# Minibinder variants against plasmid stabilization system protein ParE

The target is plasmid stabilization system protein ParE from Bacteroidota.

Target sequence: MEVKVLWSDTALGQLEDIYSYYKEKASPTVARKIVKKLIEVSLILESNPMVGVLEPLLKGRVYGKEYRFLVEKNYKIIYCFNANIVEVMAVFDARQNPEKLKALTD

Starting minibinder sequence: QRRRRFLDLRNARELFRNFFILFKKARGLPVDGDEVARTTRKFFSDDDEDDEVDDYFRDFLRYLRALARA

A model of the two together, with the target as the first chain:
């Protein structure tokens, strides 16, 4: 049985924001590498969807959903897993105010 | 209670090819099948010294986001 890893519109928009940030702060080459790595790390979830740490800030905010995360550099890749589908919900900069993460479940 | 829209990225080469064709057409540029194939190959290469594809990367991510919203 195969686990599918799907990316939300929100998470893709955050990748775009990350690309734009590092293109400005460093270079397009650095920006591409970071974004490609974030996608690549999420593909680990195809074989181990429960490996991520439970996200306490999102506990119980949506009935029937448990949010987990993987870490890559300064970013948390927020996802949930249900019915053999991993849904990447956000790529969150862990340096910003963690309360902003709650908007994901609004 | 709107369902969020999602995108499977496993067909990323095909997604990029379609994006690049639309990107060229939007700018009034000719679409050359050999160029499309070469650019797609370079885009997914790990050659970090190739600046040729960097102008497309942000626009490709925007394209993916638009597909996910549709």
């Amino acid at each position: 049985m195969e686990v599918k890893v799907l990316w939300s519109d929100t998470a893709l928009g955050q990748l775009e924001d990350i690309y734009s940030y590092y293109k400005e702060k460093a270079s397009p080459t650095v920006a591409r590498k970071i974004v490609k790595k974030l996608i690549e790390v999420s593909l680990i979830l195809e074989s181990n969807p429960m490996v991520g740490v439970l996200e306490p800030l999102l506990k119980g905010r949506v009935y029937g959903k448990e949010y987990r995360f993987l870490v890559e550099k300064n970013y948390k890749i927020i996802y949930c897993f249900n019915a053999n589908i991993v849904e990447v919900m956000a790529v969150f900069d862990a340096r910003q105010n963690p309360e902003k993460l709650k908007a994901l479940t609004d | 209670q709107r369902r969020r829209r999602f995108l499977d990225l496993r067909n990323a080469r095909e997604l990029f090819r379609n994006f690049f064709i639309l990107f060229k057409k939007a700018r009034g540029l000719p679409v050359d099948g050999d160029e499309v194939a070469r650019t797609t190959r370079k885009f997914f290469s790990d050659d970090d010294e190739d600046d040729e594809v960097d102008d497309y990367f942000r626009d490709f991510l925007r394209y993916l986001r638009a597909l996910a919203r549709a």

All structures and binding effects described here are computed predictions, not measurements.

## Trial 1: F57Y

For the F57Y variant, predicted affinity holds steady against the starting design. Binder Phe57, in helix 3, lies against target Tyr19, Arg32, Val35 and Lys36, and tyrosine keeps the same neighbours. Target Lys36 trades a hydrogen bond with the binder's Phe43 backbone for a salt bridge with binder Asp46. The added hydroxyl seems to offer little, and the starting design remains the current lead.

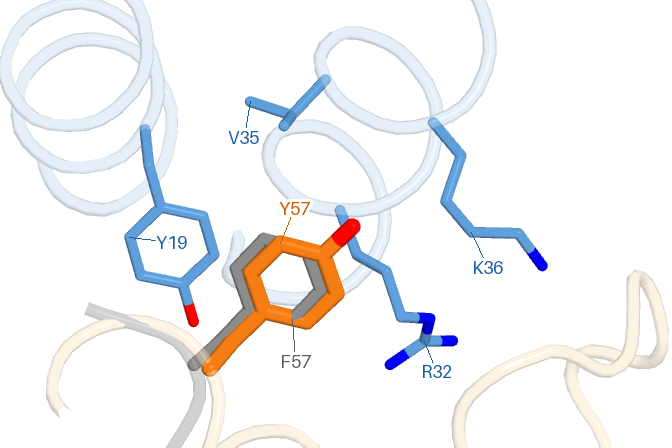
F57Y beside target Tyr19, Arg32, Val35 and Lys36, with the old side chain gray, the new one orange and target residues blue. Throughout, dashed lines are the polar contacts of just the one model drawn; the discussion ignores those that don't recur across predictions.

## Trial 2: L61N

With L61N, this binder is predicted to hold the target about as tightly as the current lead. Binder Leu61 in helix 3 touches target Tyr19 and Val35, whereas asparagine hydrogen-bonds to the backbone of target Leu12. Binder Phe57 loses contact with target Arg32 and Lys36, and that lysine again switches from binder Phe43 to Asp46. The new polar contacts may offset the lost packing. The mutation is not kept.

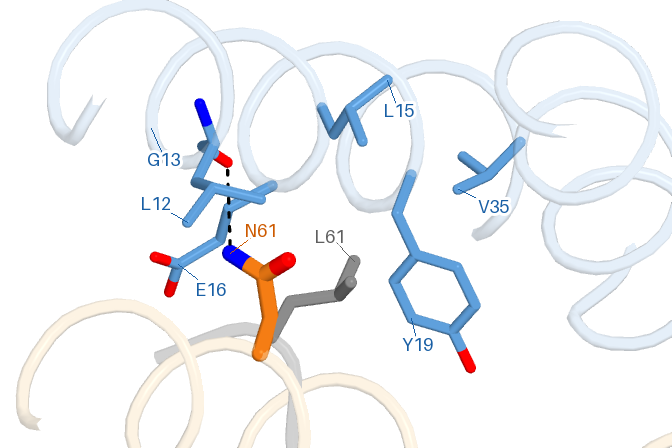
L61N among target Leu12, Leu15, Glu16, Tyr19 and Val35.

## Trial 3: R69Y

The model suggests that R69Y leaves affinity about where it was. Binder Arg69, near the end of helix 3, rests against target Asp9 and forms a salt bridge with it. Tyrosine keeps the contact without the charge, so this ion pair appears dispensable. Arg69 stays.

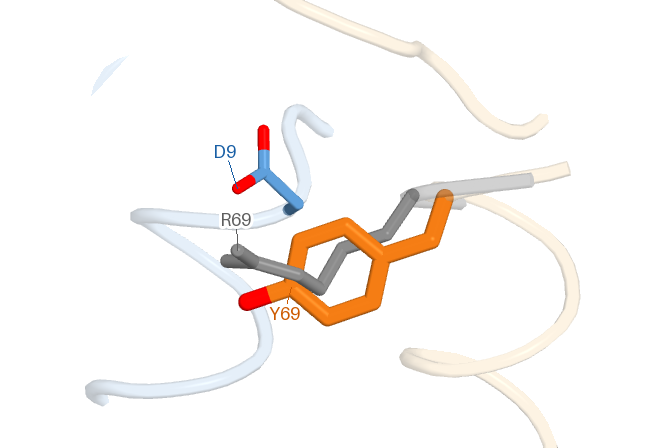
R69Y next to target Asp9.

## Trial 4: R62D

According to the structural model, R62D leaves binding essentially unaffected. Binder Arg62 in helix 3 forms a salt bridge with target Glu16, and aspartate puts a negative charge beside that glutamate instead. This would ordinarily be unfavorable, but a new hydrogen bond from binder Arg58 to target Ser20 may compensate. The current lead is unchanged.

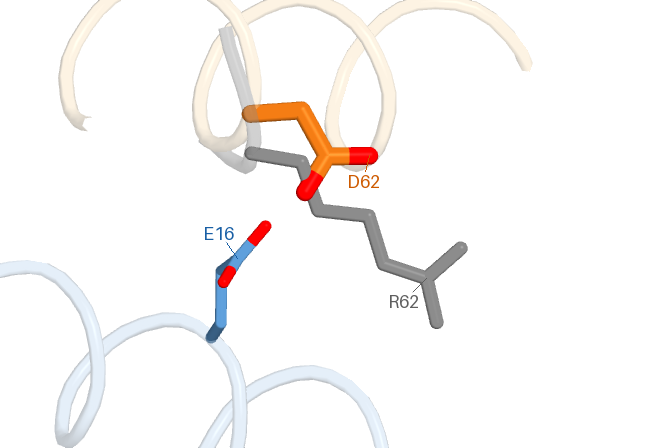
R62D next to target Glu16.

## Trial 5: L7W

Next to the current lead, the L7W variant is predicted to bind worse. Binder Leu7, in the N-terminal loop, makes a backbone-to-backbone hydrogen bond with target Trp7 and sets its side chain against target Leu12. The variant cannot be placed reliably, so its contacts are unknown. One possibility is that the bulky indole does not fit while the backbones stay paired. Leu7 is retained.

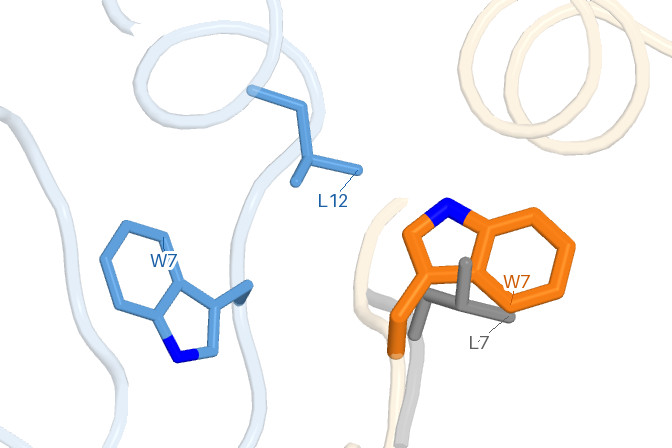
L7W with target Trp7 and Leu12.

## Trial 6: R58A

According to the prediction, R58A makes the binder no better or worse at holding the target. Binder Arg58 in helix 3 leans on target Tyr19, and alanine still reaches that ring. The useful contact probably comes from the part of the residue nearest the backbone. The mutation is not carried forward.

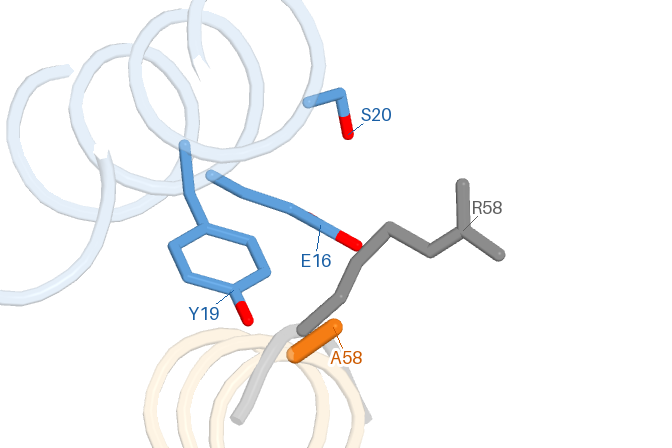
R58A with target Glu16, Tyr19 and Ser20.

## Trial 7: R5E

For the R5E variant, computed affinity is about the same. Binder Arg5, in the N-terminal loop, hydrogen-bonds to target Asp9 backbone to backbone. Glutamate preserves that bond while bringing a like charge near the aspartate. Tolerance of a charge reversal suggests that the main chain does the work here. The current lead stands.

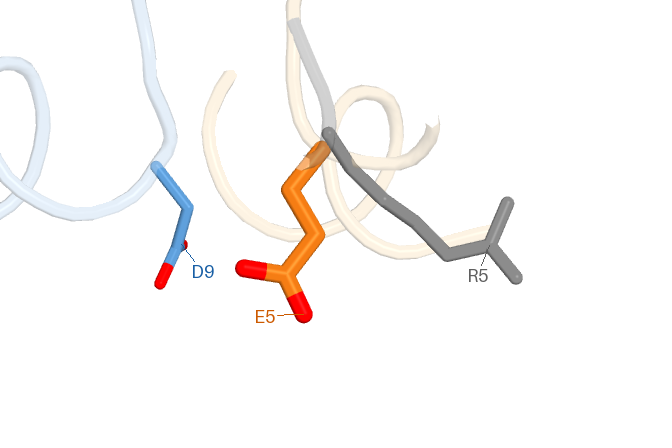
R5E beside target Asp9.

## Trial 8: L7F

With L7F, this binder is expected to hold the target more loosely. No reliable placement emerges to show what becomes of binder Leu7's backbone bond to target Trp7 or its contact with target Leu12. Phenylalanine and tryptophan both fare worse than leucine, which suggests limited room for a rigid aromatic ring. Leu7 stays.

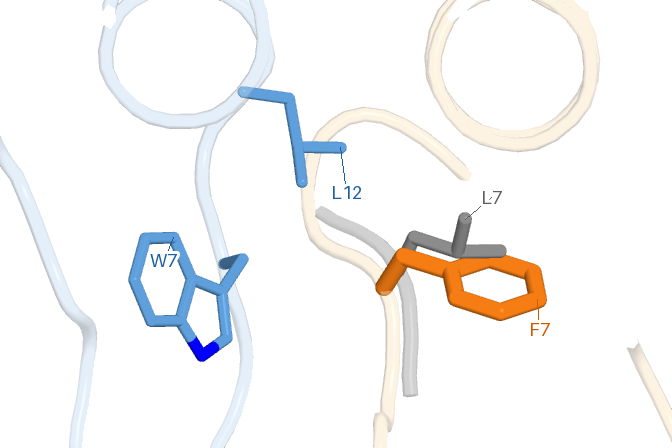
L7F with target Trp7 and Leu12.

## Trial 9: R10K

The model suggests that R10K leaves affinity roughly as before. Binder Arg10, a loop residue, pairs with target Glu2 but also lies against the positively charged target Lys4. Lysine keeps the salt bridge and sheds the Lys4 contact, while binder Arg65 gains a hydrogen bond to the backbone of target Asp9. Either cation seems adequate, and Arg10 is retained.

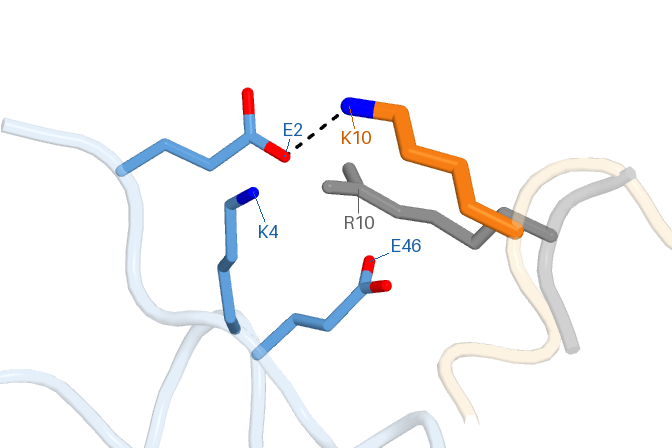
R10K with target Glu2, Lys4 and Glu46.

## Trial 10: F57M

According to the structural model, F57M increases binding to the target. Methionine keeps the phenylalanine's contacts with target Tyr19, Arg32 and Val35 and gives up the one with Lys36. Elsewhere in helix 3, binder Asp55 gains a salt bridge with target Lys23, and binder Leu61 reaches target Leu15. A flexible, nonpolar side chain may let the helix settle better than either aromatic ring does. The F57M variant becomes the current lead.

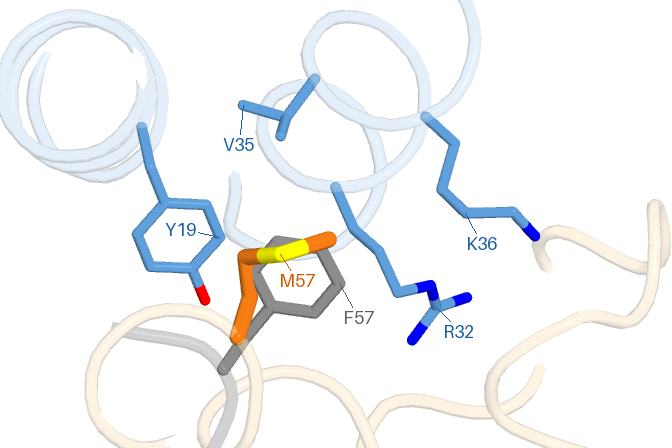
F57M among target Tyr19, Arg32, Val35 and Lys36.

## Trial 11: F44V

Next to the current lead, which now carries Met57, the F44V variant is predicted to bind equally well. Binder Phe44 in helix 2 hydrogen-bonds through its backbone to target Lys36, while valine only grazes that lysine. Neither the bond nor the ring appears to contribute much. The mutation is set aside.

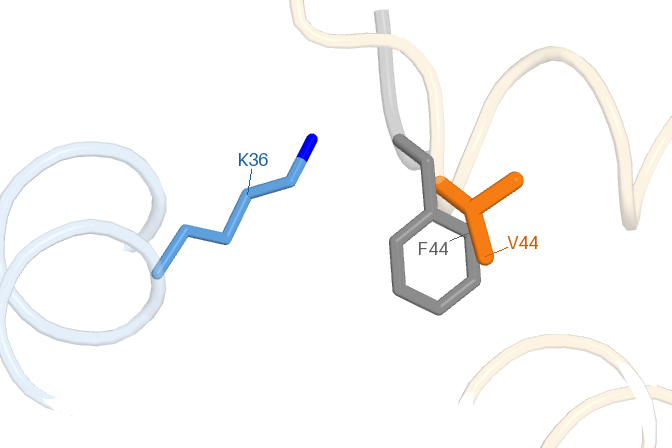
F44V near target Lys36.

## Trial 12: L9H

According to the prediction, L9H leaves the binder about as good at holding the target. Binder Leu9, in the loop, nestles against target Trp7 and Ile39, whereas histidine meets target Leu43. Binder Phe6 loses its packing with target Trp7, Ser8 and Glu87. In exchange, binder Arg4 forms a salt bridge with target Glu87, and binder Arg5 and Leu7 gain backbone bonds to target Trp7 and Val5, respectively. The loop seems to find a shifted arrangement of similar worth. Leu9 is kept.

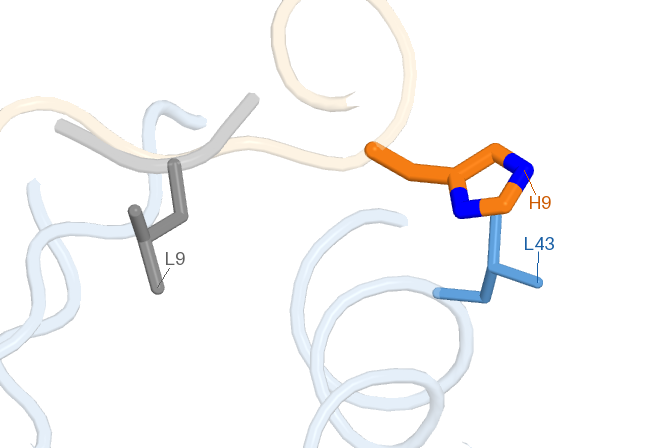
L9H near target Leu43, with the old binder laid onto the new pose.

## Trial 13: L61N with Met57

For the L61N variant of the current lead, predicted affinity declines sharply. Binder Leu61 now sits against target Leu15, Glu16 and Val35, and the asparagine variant has no dependable bound structure. The same mutation is neutral alongside Phe57 in trial 2. Helix 3 plausibly relies more on this nonpolar contact once Met57 is present, so a tolerance seen in one background need not transfer to another. Leu61 stays.

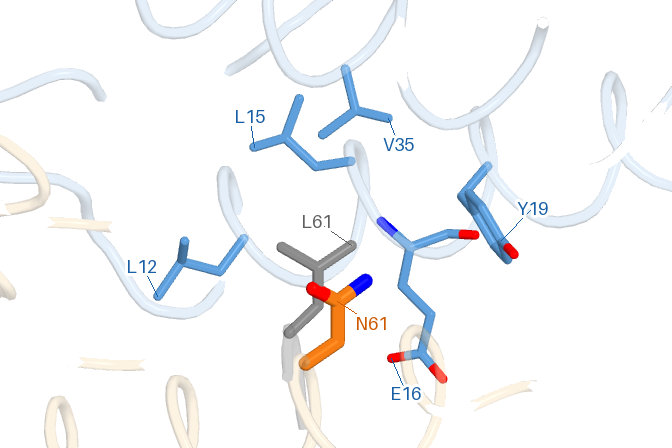
L61N among target Leu12, Leu15, Glu16, Tyr19 and Val35.

## Trial 14: R69H

With R69H, this binder is modelled as binding much like the current lead. Histidine loses the arginine's salt bridge and scarcely reaches target Asp9, while binder Asp55 adds packing against target Lys23. As with tyrosine, a full positive charge seems unnecessary at this position. The current lead is unchanged.

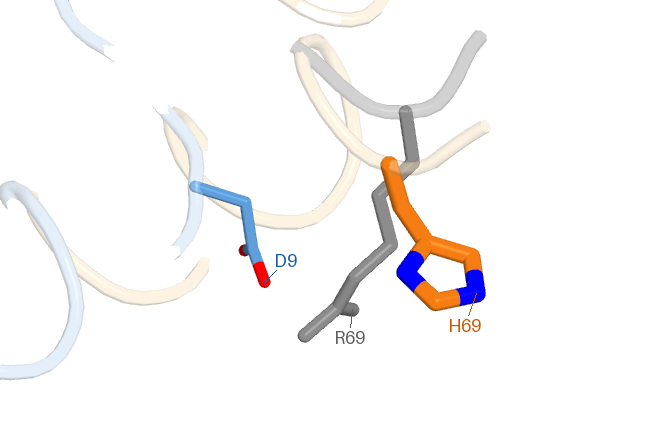
R69H near target Asp9.

## Trial 15: R5T

The model suggests that R5T leaves affinity where it was. Threonine makes the same backbone bond to target Asp9 as binder Arg5 does. Long and positive, negative, or short and neutral side chains all behave alike here, consistent with a main-chain contact. The mutation is not kept.

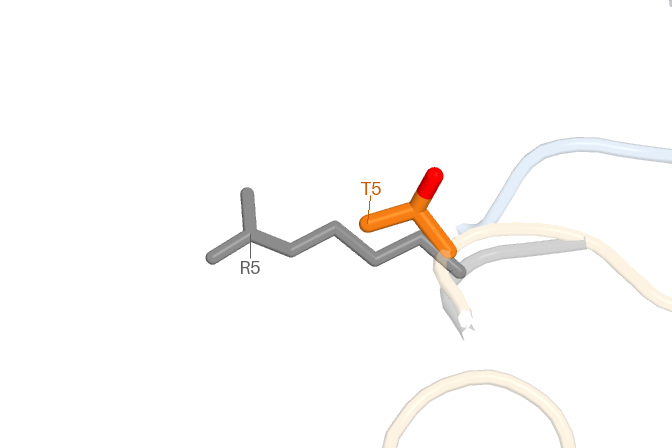
R5T, with no target residue close enough to be drawn.

## Trial 16: R5G

According to the structural model, R5G greatly increases binding to the target. The backbone bond to target Asp9 persists, and the changes lie elsewhere. Binder Arg3 gains a salt bridge with target Glu87, while binder Glu49 and Asp51 come against target Thr29 and Pro28, respectively. Binder Leu7 leaves target Leu12, and binder Phe43 and Ser45 lose their backbone bonds to target Lys36.

Removing the positive charge is an unlikely explanation, since glutamate and threonine do that too. Glycine may instead permit a loop conformation that other residues disfavor, although the local contacts do not explain so large a gain. R5G joins F57M in the current lead.

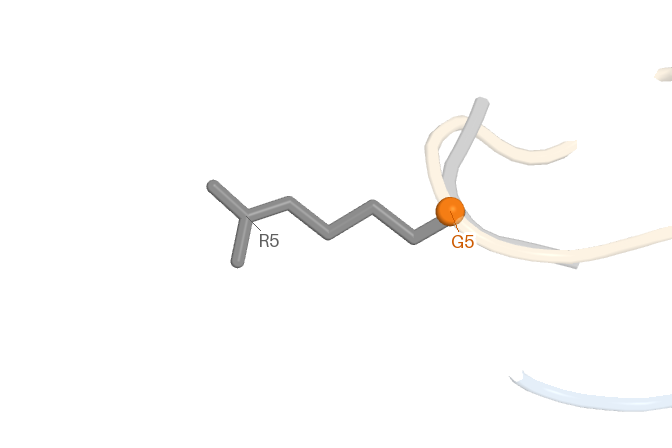
R5G, with no target residue near enough to be shown.

## Trial 17: R69P

Next to the current lead, the R69P variant is predicted to bind far worse. Proline loses the salt bridge and nearly all contact with target Asp9, and binder Asp55 comes away from target Pro28. Histidine gives up much the same Asp9 contact at no cost, so the likelier cause is the backbone. Proline lacks an amide hydrogen and may distort the end of helix 3. Arg69 is retained.

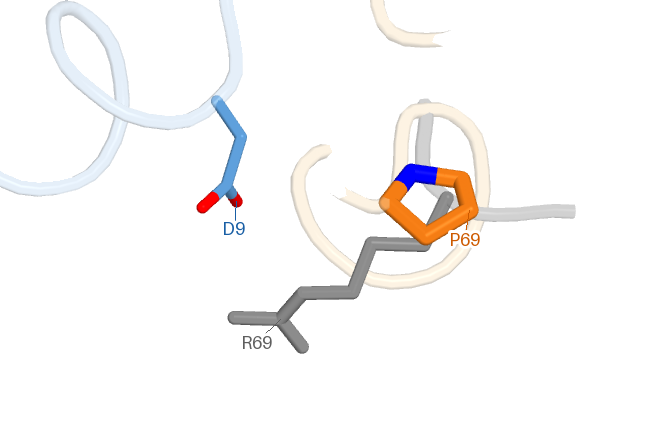
R69P near target Asp9.

## Trial 18: F43N

According to the prediction, F43N makes the binder worse at holding the target. Binder Phe43 in helix 2 now lies against target Arg32 and hydrogen-bonds to it through the backbone, but asparagine keeps only the packing. Binder Ser45 also loses its bond to that arginine, and binder Glu49 and Asp51 lose their packing with target Thr29 and Pro28.

A new salt bridge from binder Asp55 to target Arg32 and a contact between binder Leu64 and target Leu12 apparently do not make up for this. The phenyl ring may help position the loop that follows it. Phe43 stays.

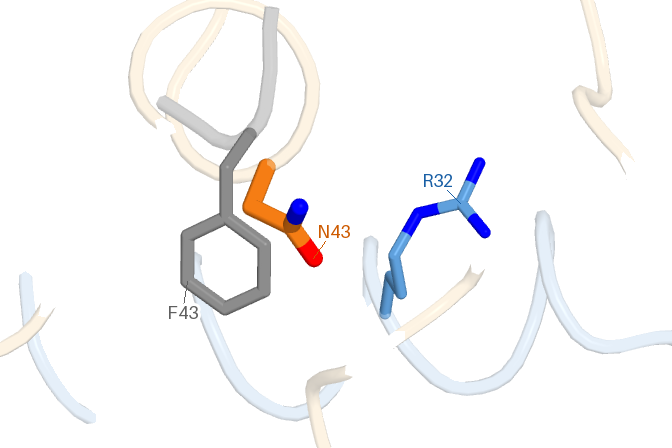
F43N beside target Arg32.

## Trial 19: D54G

For the D54G variant, predicted affinity improves. Binder Asp54 in helix 3 touches target Pro28, Thr29 and Arg32, with a hydrogen bond to the threonine and a salt bridge to the arginine. Glycine keeps only the backbone bond to target Tyr19. In the preceding loop, binder Asp46 and Asp48 gain backbone bonds to target Lys33, and binder Glu49 exchanges its packing against target Thr29 for a backbone bond. Removing even a well-connected side chain may help if it makes room for a neighbouring loop. D54G is carried forward.

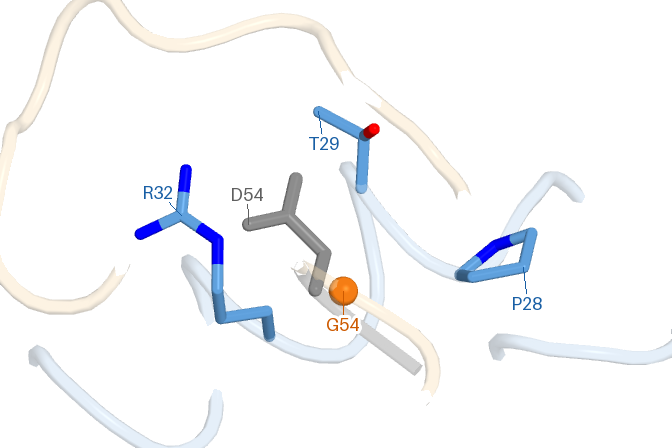
D54G with target Pro28, Thr29 and Arg32.

## The design with R5G, D54G and F57M

The best design overall combines R5G, D54G and F57M. It is predicted to bind far better than the starting design, and its interface is modelled with confidence.

Final sequence: QRRRGFLDLRNARELFRNFFILFKKARGLPVDGDEVARTTRKFFSDDDEDDEVGDYMRDFLRYLRALARA

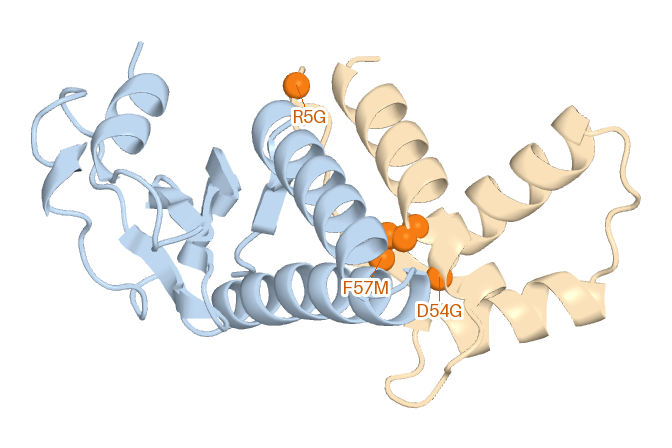
The whole final complex, with the target pale blue, the binder pale orange and the side chains that differ from the start as orange spheres.

## What ParE wants from a binder

The predictions favor an N-terminal loop that pairs its backbone with the target, through binder Gly5 to target Asp9 and binder Leu7 to target Trp7. Glycine is the best residue tried at position 5, and leucine is preferred to aromatic rings at 7. Binder Phe6 covers the target's strand surface around Leu6 and Met89. Binder Leu9 meets target Trp7 and Ile39, though histidine is tolerated in its place.

Along helix 3, they favor flexible, nonpolar Met57 and Leu61 against the target surface formed by Leu15, Tyr19 and Val35. Glycine is preferred to aspartate at binder position 54, and phenylalanine to asparagine at 43 in helix 2, possibly because both help the intervening loop reach target Thr29, Arg32 and Lys33.

Individual charges seem less important, since binder positions 58, 62 and 69 can each lose arginine with little predicted effect. The changes to avoid are phenylalanine or tryptophan at 7, asparagine at 43, asparagine at 61 alongside Met57, and proline at 69.